Tuning a minibinder against a bacterial methylated-DNA--protein-cysteine methyltransferase

The target is a bacterial methylated-DNA--protein-cysteine methyltransferase.

Target sequence: MNVYTQFESPIGQITVNANDEGLLGVWYESHKMELSEFGTRADDHPILKLTVTQLKEYFRGDRRDFSIPLAAKGTEFQNKVWKALTTIPYGKTWCYKDLAIAVGNPKASQAVGGANGKNPISIIVPCHRVIGKNGSLTGYAGGVDIKEKLLALESNK

Starting binder: QPLPEVSPEEMAKIRELRDDVSIRVYDQYLKQGREDVADEVAKREMREVLRKNGYSQEEADALADYLFKDD

The two are predicted to dock like this:
């Protein structure tokens, strides 16, 4: 059974959705998802409460790493890319070629970029930490403005 | 071959098609242990996708070359 909750954050309203196995997604308003796609509102669901707590800690600068069960699934290739994203340290960035190398195929920059853009679990799976060769922030599904805010948050000491 | 003039909205749709083709082809060839050819196959399939979306062969070739160039 799919459940969701919403909370206010420095980057706007965030929707988080889960099933009984774990977190399915973290969504911004700019993702333009319909509420019907998230399931039933359940503010007291343990996975959703855990997720909201850890994201609020992240936005305060009190959390760098997450410990939340994840249940989102894509194709085998997408899952491989999303797993590699979790290895990018807080406050660091990779280019798309670095990500391609990390998944074991240095020629796959366009494909890993596509998979990066389809990441359903924003922030926790840190697709915002991947940038273009010249520092370009284009191609982020949440929009360039949100990506800039997340990167600035992570570089603030 | 010159790159066709397309609107920003049209280019965004084309990049989404490129991403979808690339993900599908890499997934297919990963499963076969043949990721080594996946980029070449994805570029070829992108030309076909562009043709099905109303681009001429010349436009499809130019767009695919542009979209799959190395950084």
């Amino acid at each position: 059974m799919n459940v969701y909750t919403q909370f206010e954050s420095p980057i706007g309203q965030i929707t988080v959705n889960a099933n009984d196995e774990g977190l399915l997604g973290v969504w911004y308003e700019s993702h333009k998802m319909e509420l019907s796609e998230f399931g039933t509102r359940a503010d007291d669901h343990p996975i959703l409460k855990l997720t909201v707590t850890q994201l609020k800690e992240y936005f305060r600068g009190d959390r760098r790493d997450f410990s939340i069960p994840l249940a989102a699934k894509g194709t085998e290739f997408q899952n491989k890319v999303w797993k590699a994203l979790t290895t990018i340290p807080y406050g660091k960035t990779w280019c798309y070629k670095d990500l391609a190398i990390a998944v074991g195929n240095p020629k796959a920059s366009q494909a890993v970029g596509g998979a990066n853009g389809k990441n359903p679990i924003s922030i926790i799976v840190p697709c915002h930490r991947v940038i273009g060769k010249n520092g370009s922030l284009t191609g982020y599904a949440g929009g360039v403005d949100i990506k800039e805010k997340l990167l600035a948050l992570e570089s603030n000491k | 071959q010159p790159l066709p003039e397309v609107s920003p909205e049209e280019m965004a749709k084309i990049r989404e098609l490129r991403d979808d083709v690339s993900i599908r082809v890499y997934d297919q060839y990963l499963k076969q242990g043949r990721e080594d050819v996946a980029d070449e196959v994805a570029k070829r399939e992108m030309r076909e996708v562009l043709r099905k979306n109303g681009y001429s062969q010349e436009e499809a070739d130019a767009l695919a070359d542009y979209l799959f160039k190395d950084d």

Every structure and outcome here is a computed prediction, plausible but untested by experiment.

1. What happens with D27F, which puts an aromatic ring in place of an aspartate on the binder's first helix? In the starting design, D27 rests against the target's T75 and F77 and hydrogen-bonds to the backbone of E76 and F77. Result: The mutant scores far below the starting design, which remains the running best. It has no reliable predicted placement on the target, so its contacts are unknown. Phenylalanine cannot make those hydrogen bonds, and its ring is probably too bulky for a spot so close to the target's backbone.

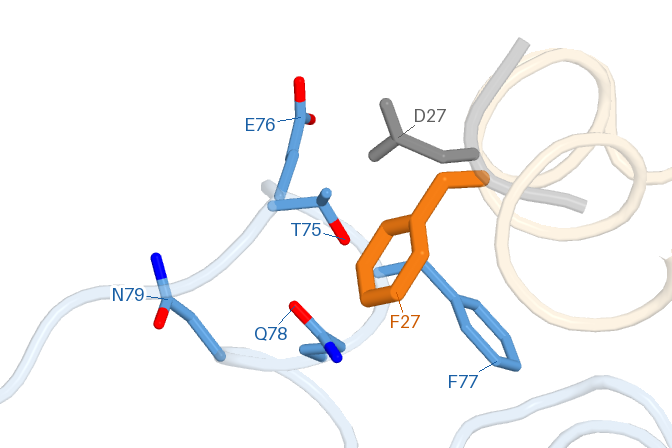
D27F laid onto the earlier design's pose, with the old side chain in gray, the new one in orange and target residues T75, E76, F77, Q78 and N79 in blue. Each close-up shows one of several predicted models, with close polar atoms joined by dashes; some don't hold up in repeat predictions, and the text doesn't count them.

2. How does the binder respond to R18V, trading a long, positive side chain for a short, nonpolar one? R18, also on helix 1, lies against the target's Q110. Result: This mutant scores about level with the running best and is not kept. V18 still touches Q110, which gains a hydrogen bond from binder S22 and loses one with the backbone of binder K69. The binder's D39 and D71 also meet the target's K107 and K133, respectively. Arginine's charge seems to matter little here, or these small shifts make up for it.

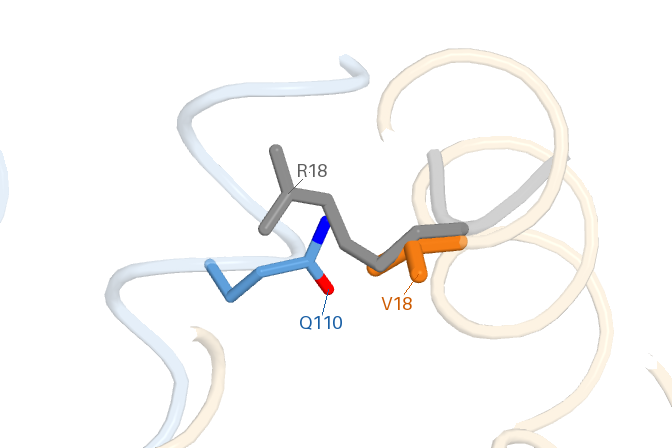
The R18V swap beside target residue Q110.

3. What does D20L do? D20 on helix 1 forms a salt bridge with the target's K118, and leucine is a similarly branched side chain with no charge. Result: The score falls below the running best, and the swap is dropped. The model cannot place this mutant with confidence. A plausible reading is that a greasy side chain suits the neighborhood of a charged lysine less well than an acidic one, though this does not show that the salt bridge itself is required.

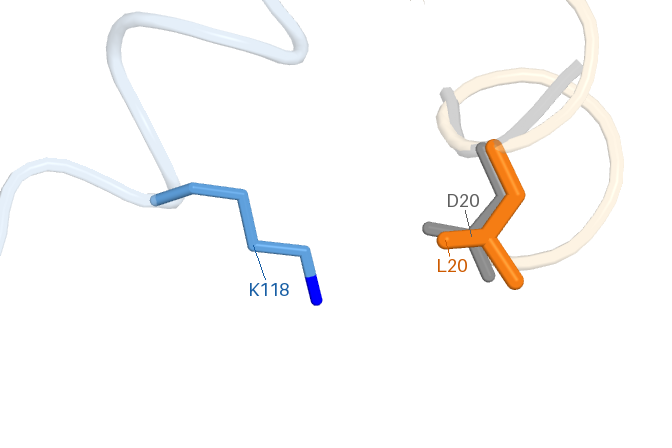
The D20L swap with target residue K118.

4. How does L30K fare, putting a lysine toward the end of helix 1? The binder's L30 nestles against the target's E76 and F77, one acidic and the other aromatic. Result: It scores far below the running best, so leucine stays. No dependable bound arrangement emerges. Lysine could in principle pair with E76, but nonpolar contact with the F77 ring is probably worth more, and a flexible, charged side chain is a poor way to supply it.

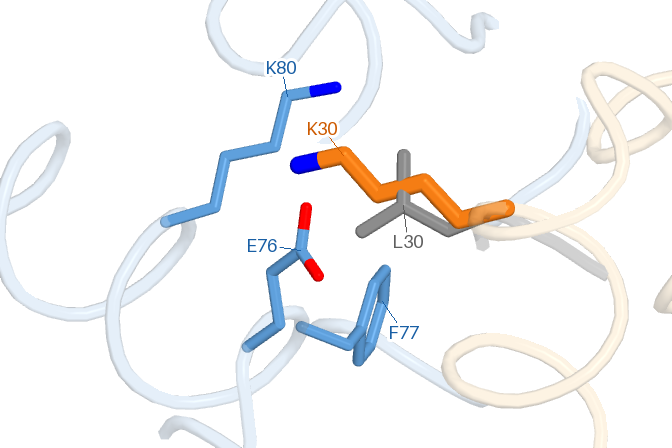
L30K laid onto the earlier design's pose, with target residues E76, F77 and K80.

5. What about D27E, which keeps the negative charge and adds one carbon of reach? The binder's D27 touches target T75 and F77 and hydrogen-bonds to the backbone at E76 and F77. Result: The mutant lands far below the running best and is discarded. Its position on the target is uncertain. Since both glutamate and phenylalanine do badly here, the site likely depends on aspartate's exact geometry. Backbone groups have little freedom to move toward a partner, so even a small shift of the carboxylate can spoil their hydrogen bonds.

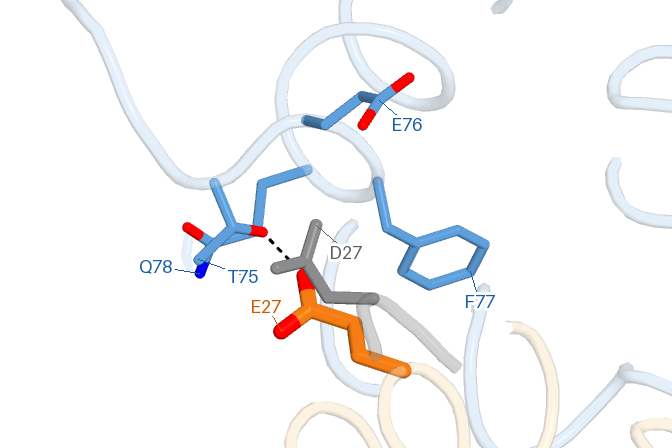
The D27E swap among target residues T75, E76, F77 and Q78.

6. Does E16N change the picture? E16 on helix 1 makes a salt bridge to the target's K118, and asparagine is shorter and neutral. Result: This swap scores below the running best and is left behind. The prediction gives no trustworthy pose to inspect. Removing negative charge near K118 may weaken the modelled attraction in this version of the binder, and asparagine is also less comfortable in a helix than glutamate.

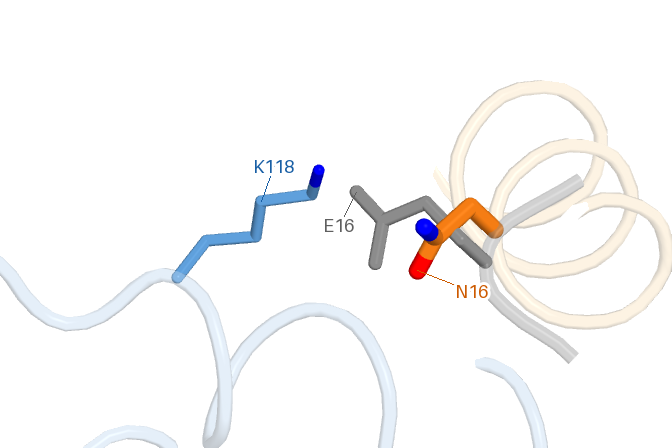
The E16N swap with target residue K118.

7. What follows from I23D, which places a short acidic side chain in the middle of helix 1? The binder's I23 sits against the target's Q78, G114, A115 and K118. Result: The mutant comes in below the running best, which is unchanged. The model does not settle on a convincing complex. Aspartate may give up isoleucine's nonpolar contact while being too short to reach polar partners that would repay the cost of partly burying its charge.

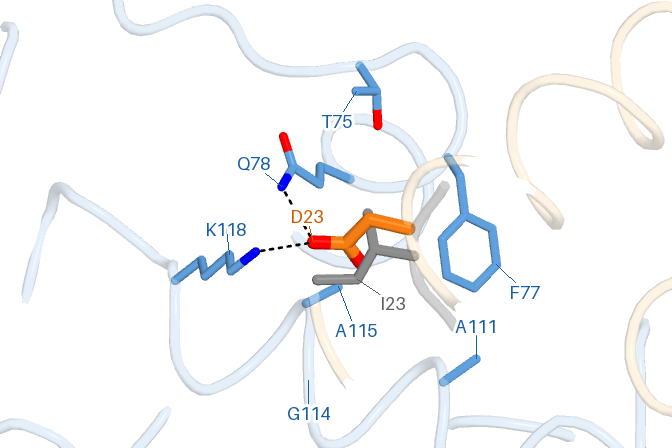
The I23D swap amid target residues including Q78, G114, A115 and K118.

8. How does D20E compare? This swap lengthens the helix 1 aspartate that pairs with the target's K118, leaving its charge intact. Result: It scores roughly even with the running best, and D20 is retained. E20 has no consistent contact with the target, and binder I23 no longer touches K118. That particular salt bridge therefore looks dispensable. Taken with D20L, this suggests that position 20 benefits from being acidic, or at least polar, even without a fixed partner.

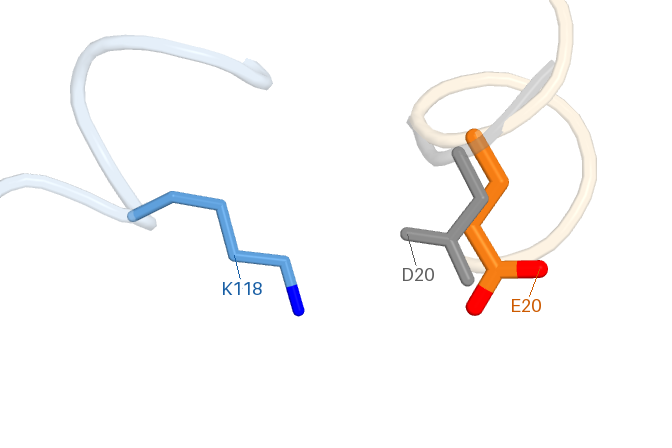
The D20E swap with target residue K118.

9. What does I23E bring? Glutamate replaces the helix 1 isoleucine that contacts the target's Q78, G114, A115 and K118. Result: The mutant scores far above the starting design and becomes the running best. E23 lies against target F77, Q78, A115 and K118, with a hydrogen bond to Q78 and a salt bridge to K118. The binder's S22, Y26 and D39 pick up contacts with the target's Q110, N105 and K107, respectively. Meanwhile, binder E16 loses its salt bridge to target K118, D19 its contact with G114, and K69 its backbone hydrogen bond to Q110. The contrast with I23D points to reach: glutamate's extra carbon probably preserves some packing while delivering the charge to partners that can satisfy it.

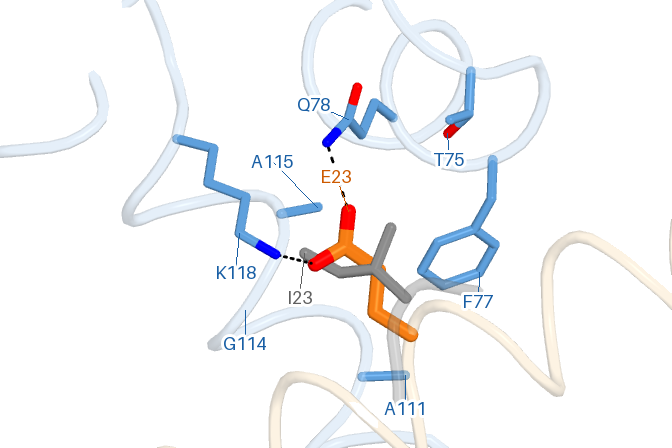
The I23E swap amid target residues including F77, Q78, A115 and K118.

10. With E23 in place, what is the effect of D19E? In the running best, D19 on helix 1 touches the target's Q110, and the swap extends it without altering its charge. Result: The score drops below the running best, so D19 stays. E19 contacts target G114 instead of Q110, and binder E23 also meets G114. The longer side chain may bring its charge toward a surface with nothing to balance it, although the contacts alone do not clearly explain the decline.

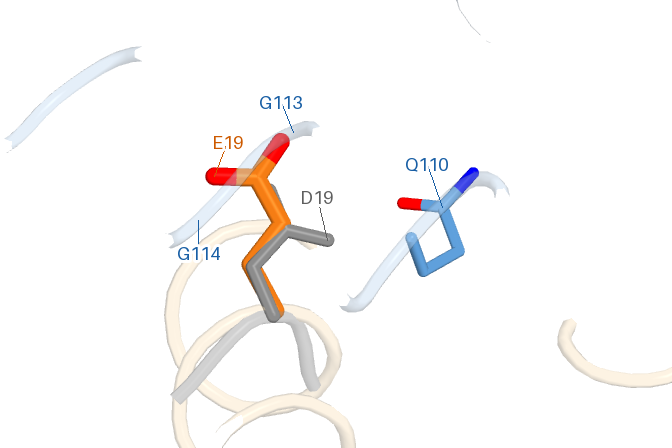
The D19E swap with target residues Q110, G113 and G114.

11. How does S22N play out, with an amide replacing a small hydroxyl group? S22 on helix 1 fits against the target's Q110 and A111. Result: This mutant scores below the running best and is set aside. N22 keeps only the A111 contact. Binder R18 switches from resting on target Q110 to hydrogen-bonding with it, and binder D20 loses its salt bridge to K118. Target F77 loses contact with binder E23 and gains it with E35, while binder D27 ends up near the like charge of target E76. These scattered changes suggest that the larger side chain nudges the helix out of its preferred seat.

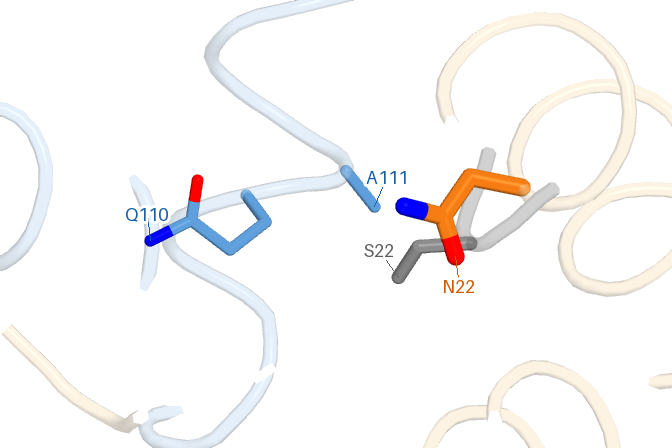
The S22N swap beside target residues Q110 and A111.

12. What happens on helix 2 with E35S? The binder's E35 forms a salt bridge with target K80, and it both touches and hydrogen-bonds to target N105. Result: Serine puts the design far below the running best, and the swap is rejected. S35 still hydrogen-bonds to N105, but the salt bridge and the close packing are gone. A hydrogen bond alone is apparently not enough, and glutamate's charge, its length or both likely account for the difference.

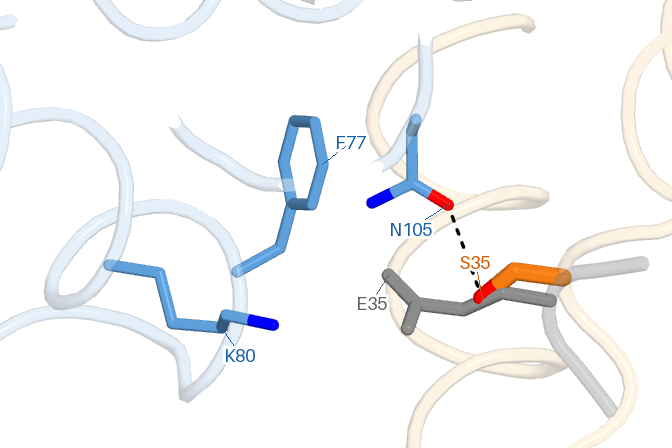
The E35S swap with target residues F77, K80 and N105.

13. What comes of K69E, a charge reversal on helix 3? In the running best, K69 only grazes the target's Q110. Result: The mutant scores above the running best and takes its place, carrying both I23E and K69E. E69 likewise only brushes Q110, and the one added contact is between binder E23 and target G114. The contacts do little to explain the gain. Longer-range attraction to target lysines such as K107 and K133 is one possibility.

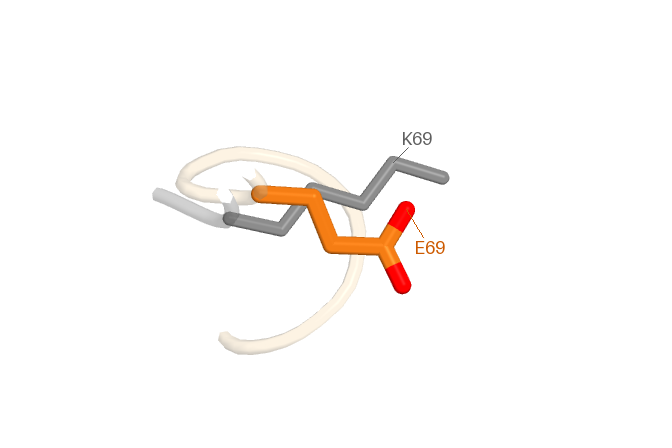
The K69E swap, with no target residue close enough to be drawn.

14. What does removing a hydroxyl group with S22A do? S22 on helix 1 now touches the target's Q110 and A111 and hydrogen-bonds to the A111 backbone. Result: The mutant scores on a par with the running best, and serine is kept. A22 touches both target residues without the hydrogen bond, while binder D19 loses contact with Q110. Alongside S22N, this implies that small size matters more here than hydrogen bonding.

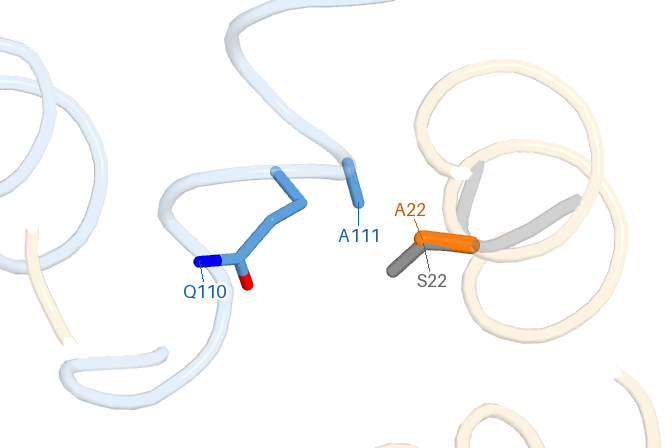
The S22A swap beside target residues Q110 and A111.

15. How does L30K behave now that the binder carries E23 and E69? L30 on helix 1 still leans on the target's E76 and F77. Result: Once again it scores far below the running best and is not adopted. As before, the model finds no reliable way to seat the binder. The same outcome in two backgrounds strengthens the inference that this patch needs a nonpolar partner.

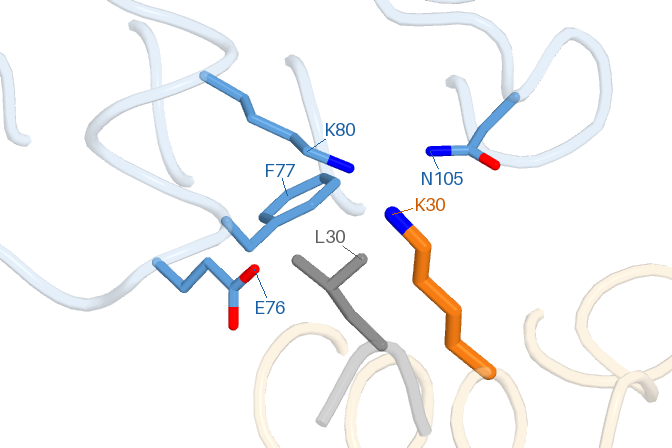
The L30K swap with target residues E76, F77, K80 and N105.

16. What about D39Y, exchanging a small acid on helix 2 for a large aromatic side chain? The binder's D39 touches the target's K107. Result: This mutant scores above the running best and replaces it. Y39 contacts the same lysine, and binder D71 loses its contact with target K133. Aspartate had no salt bridge with K107 to give up, and a tyrosine ring may offer a broader surface for the lysine's carbon chain or positive tip. The contacts do not establish which, if either, is responsible.

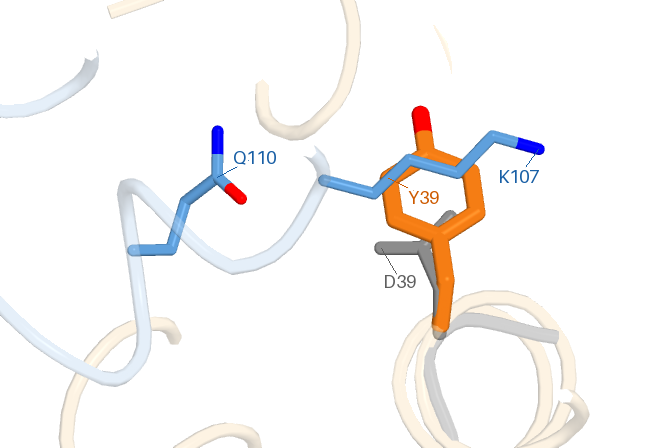
The D39Y swap with target residues K107 and Q110.

The best design overall combines I23E, K69E and D39Y. It scores far above the start, and its interface is predicted with confidence.

Final binder: QPLPEVSPEEMAKIRELRDDVSERVYDQYLKQGREDVAYEVAKREMREVLRKNGYSQEEADALADYLFEDD

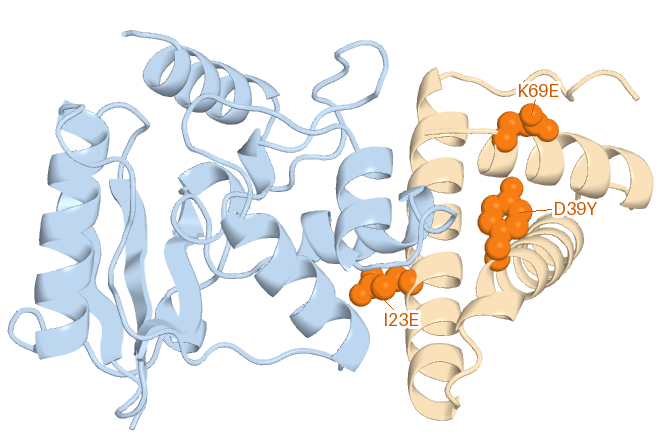
The whole final complex, with the target in pale blue, the binder in pale orange and the side chains that differ from the start as orange spheres.

For this target, the predictions favor acidic side chains of the proper length around a nonpolar contact with its F77. On the binder's first helix, that means glutamate at 23 to reach target Q78 and K118, aspartate at 27 to meet the backbone of E76 and F77, and leucine at 30 against F77. Binder Y26 also spans target F77, N105, A108 and A111, though no swap tests it. On helix 2, the predictions favor glutamate at 35 for target K80 and N105, and tyrosine at 39 beside target K107.

Around those anchors, the modelled preference is for a small residue at binder position 22, an acid at 20, aspartate over glutamate at 19 and glutamate over lysine at 69. In the starting design, position 18 tolerates valine, and 16 prefers glutamate to asparagine. The changes to avoid are lysine at 30, a larger side chain at 22 or 27, leucine at 20 and a shortened side chain at 23 or 35. Above all, the predictions distinguish aspartate from glutamate: position 23 favors the longer acid, and position 27 the shorter.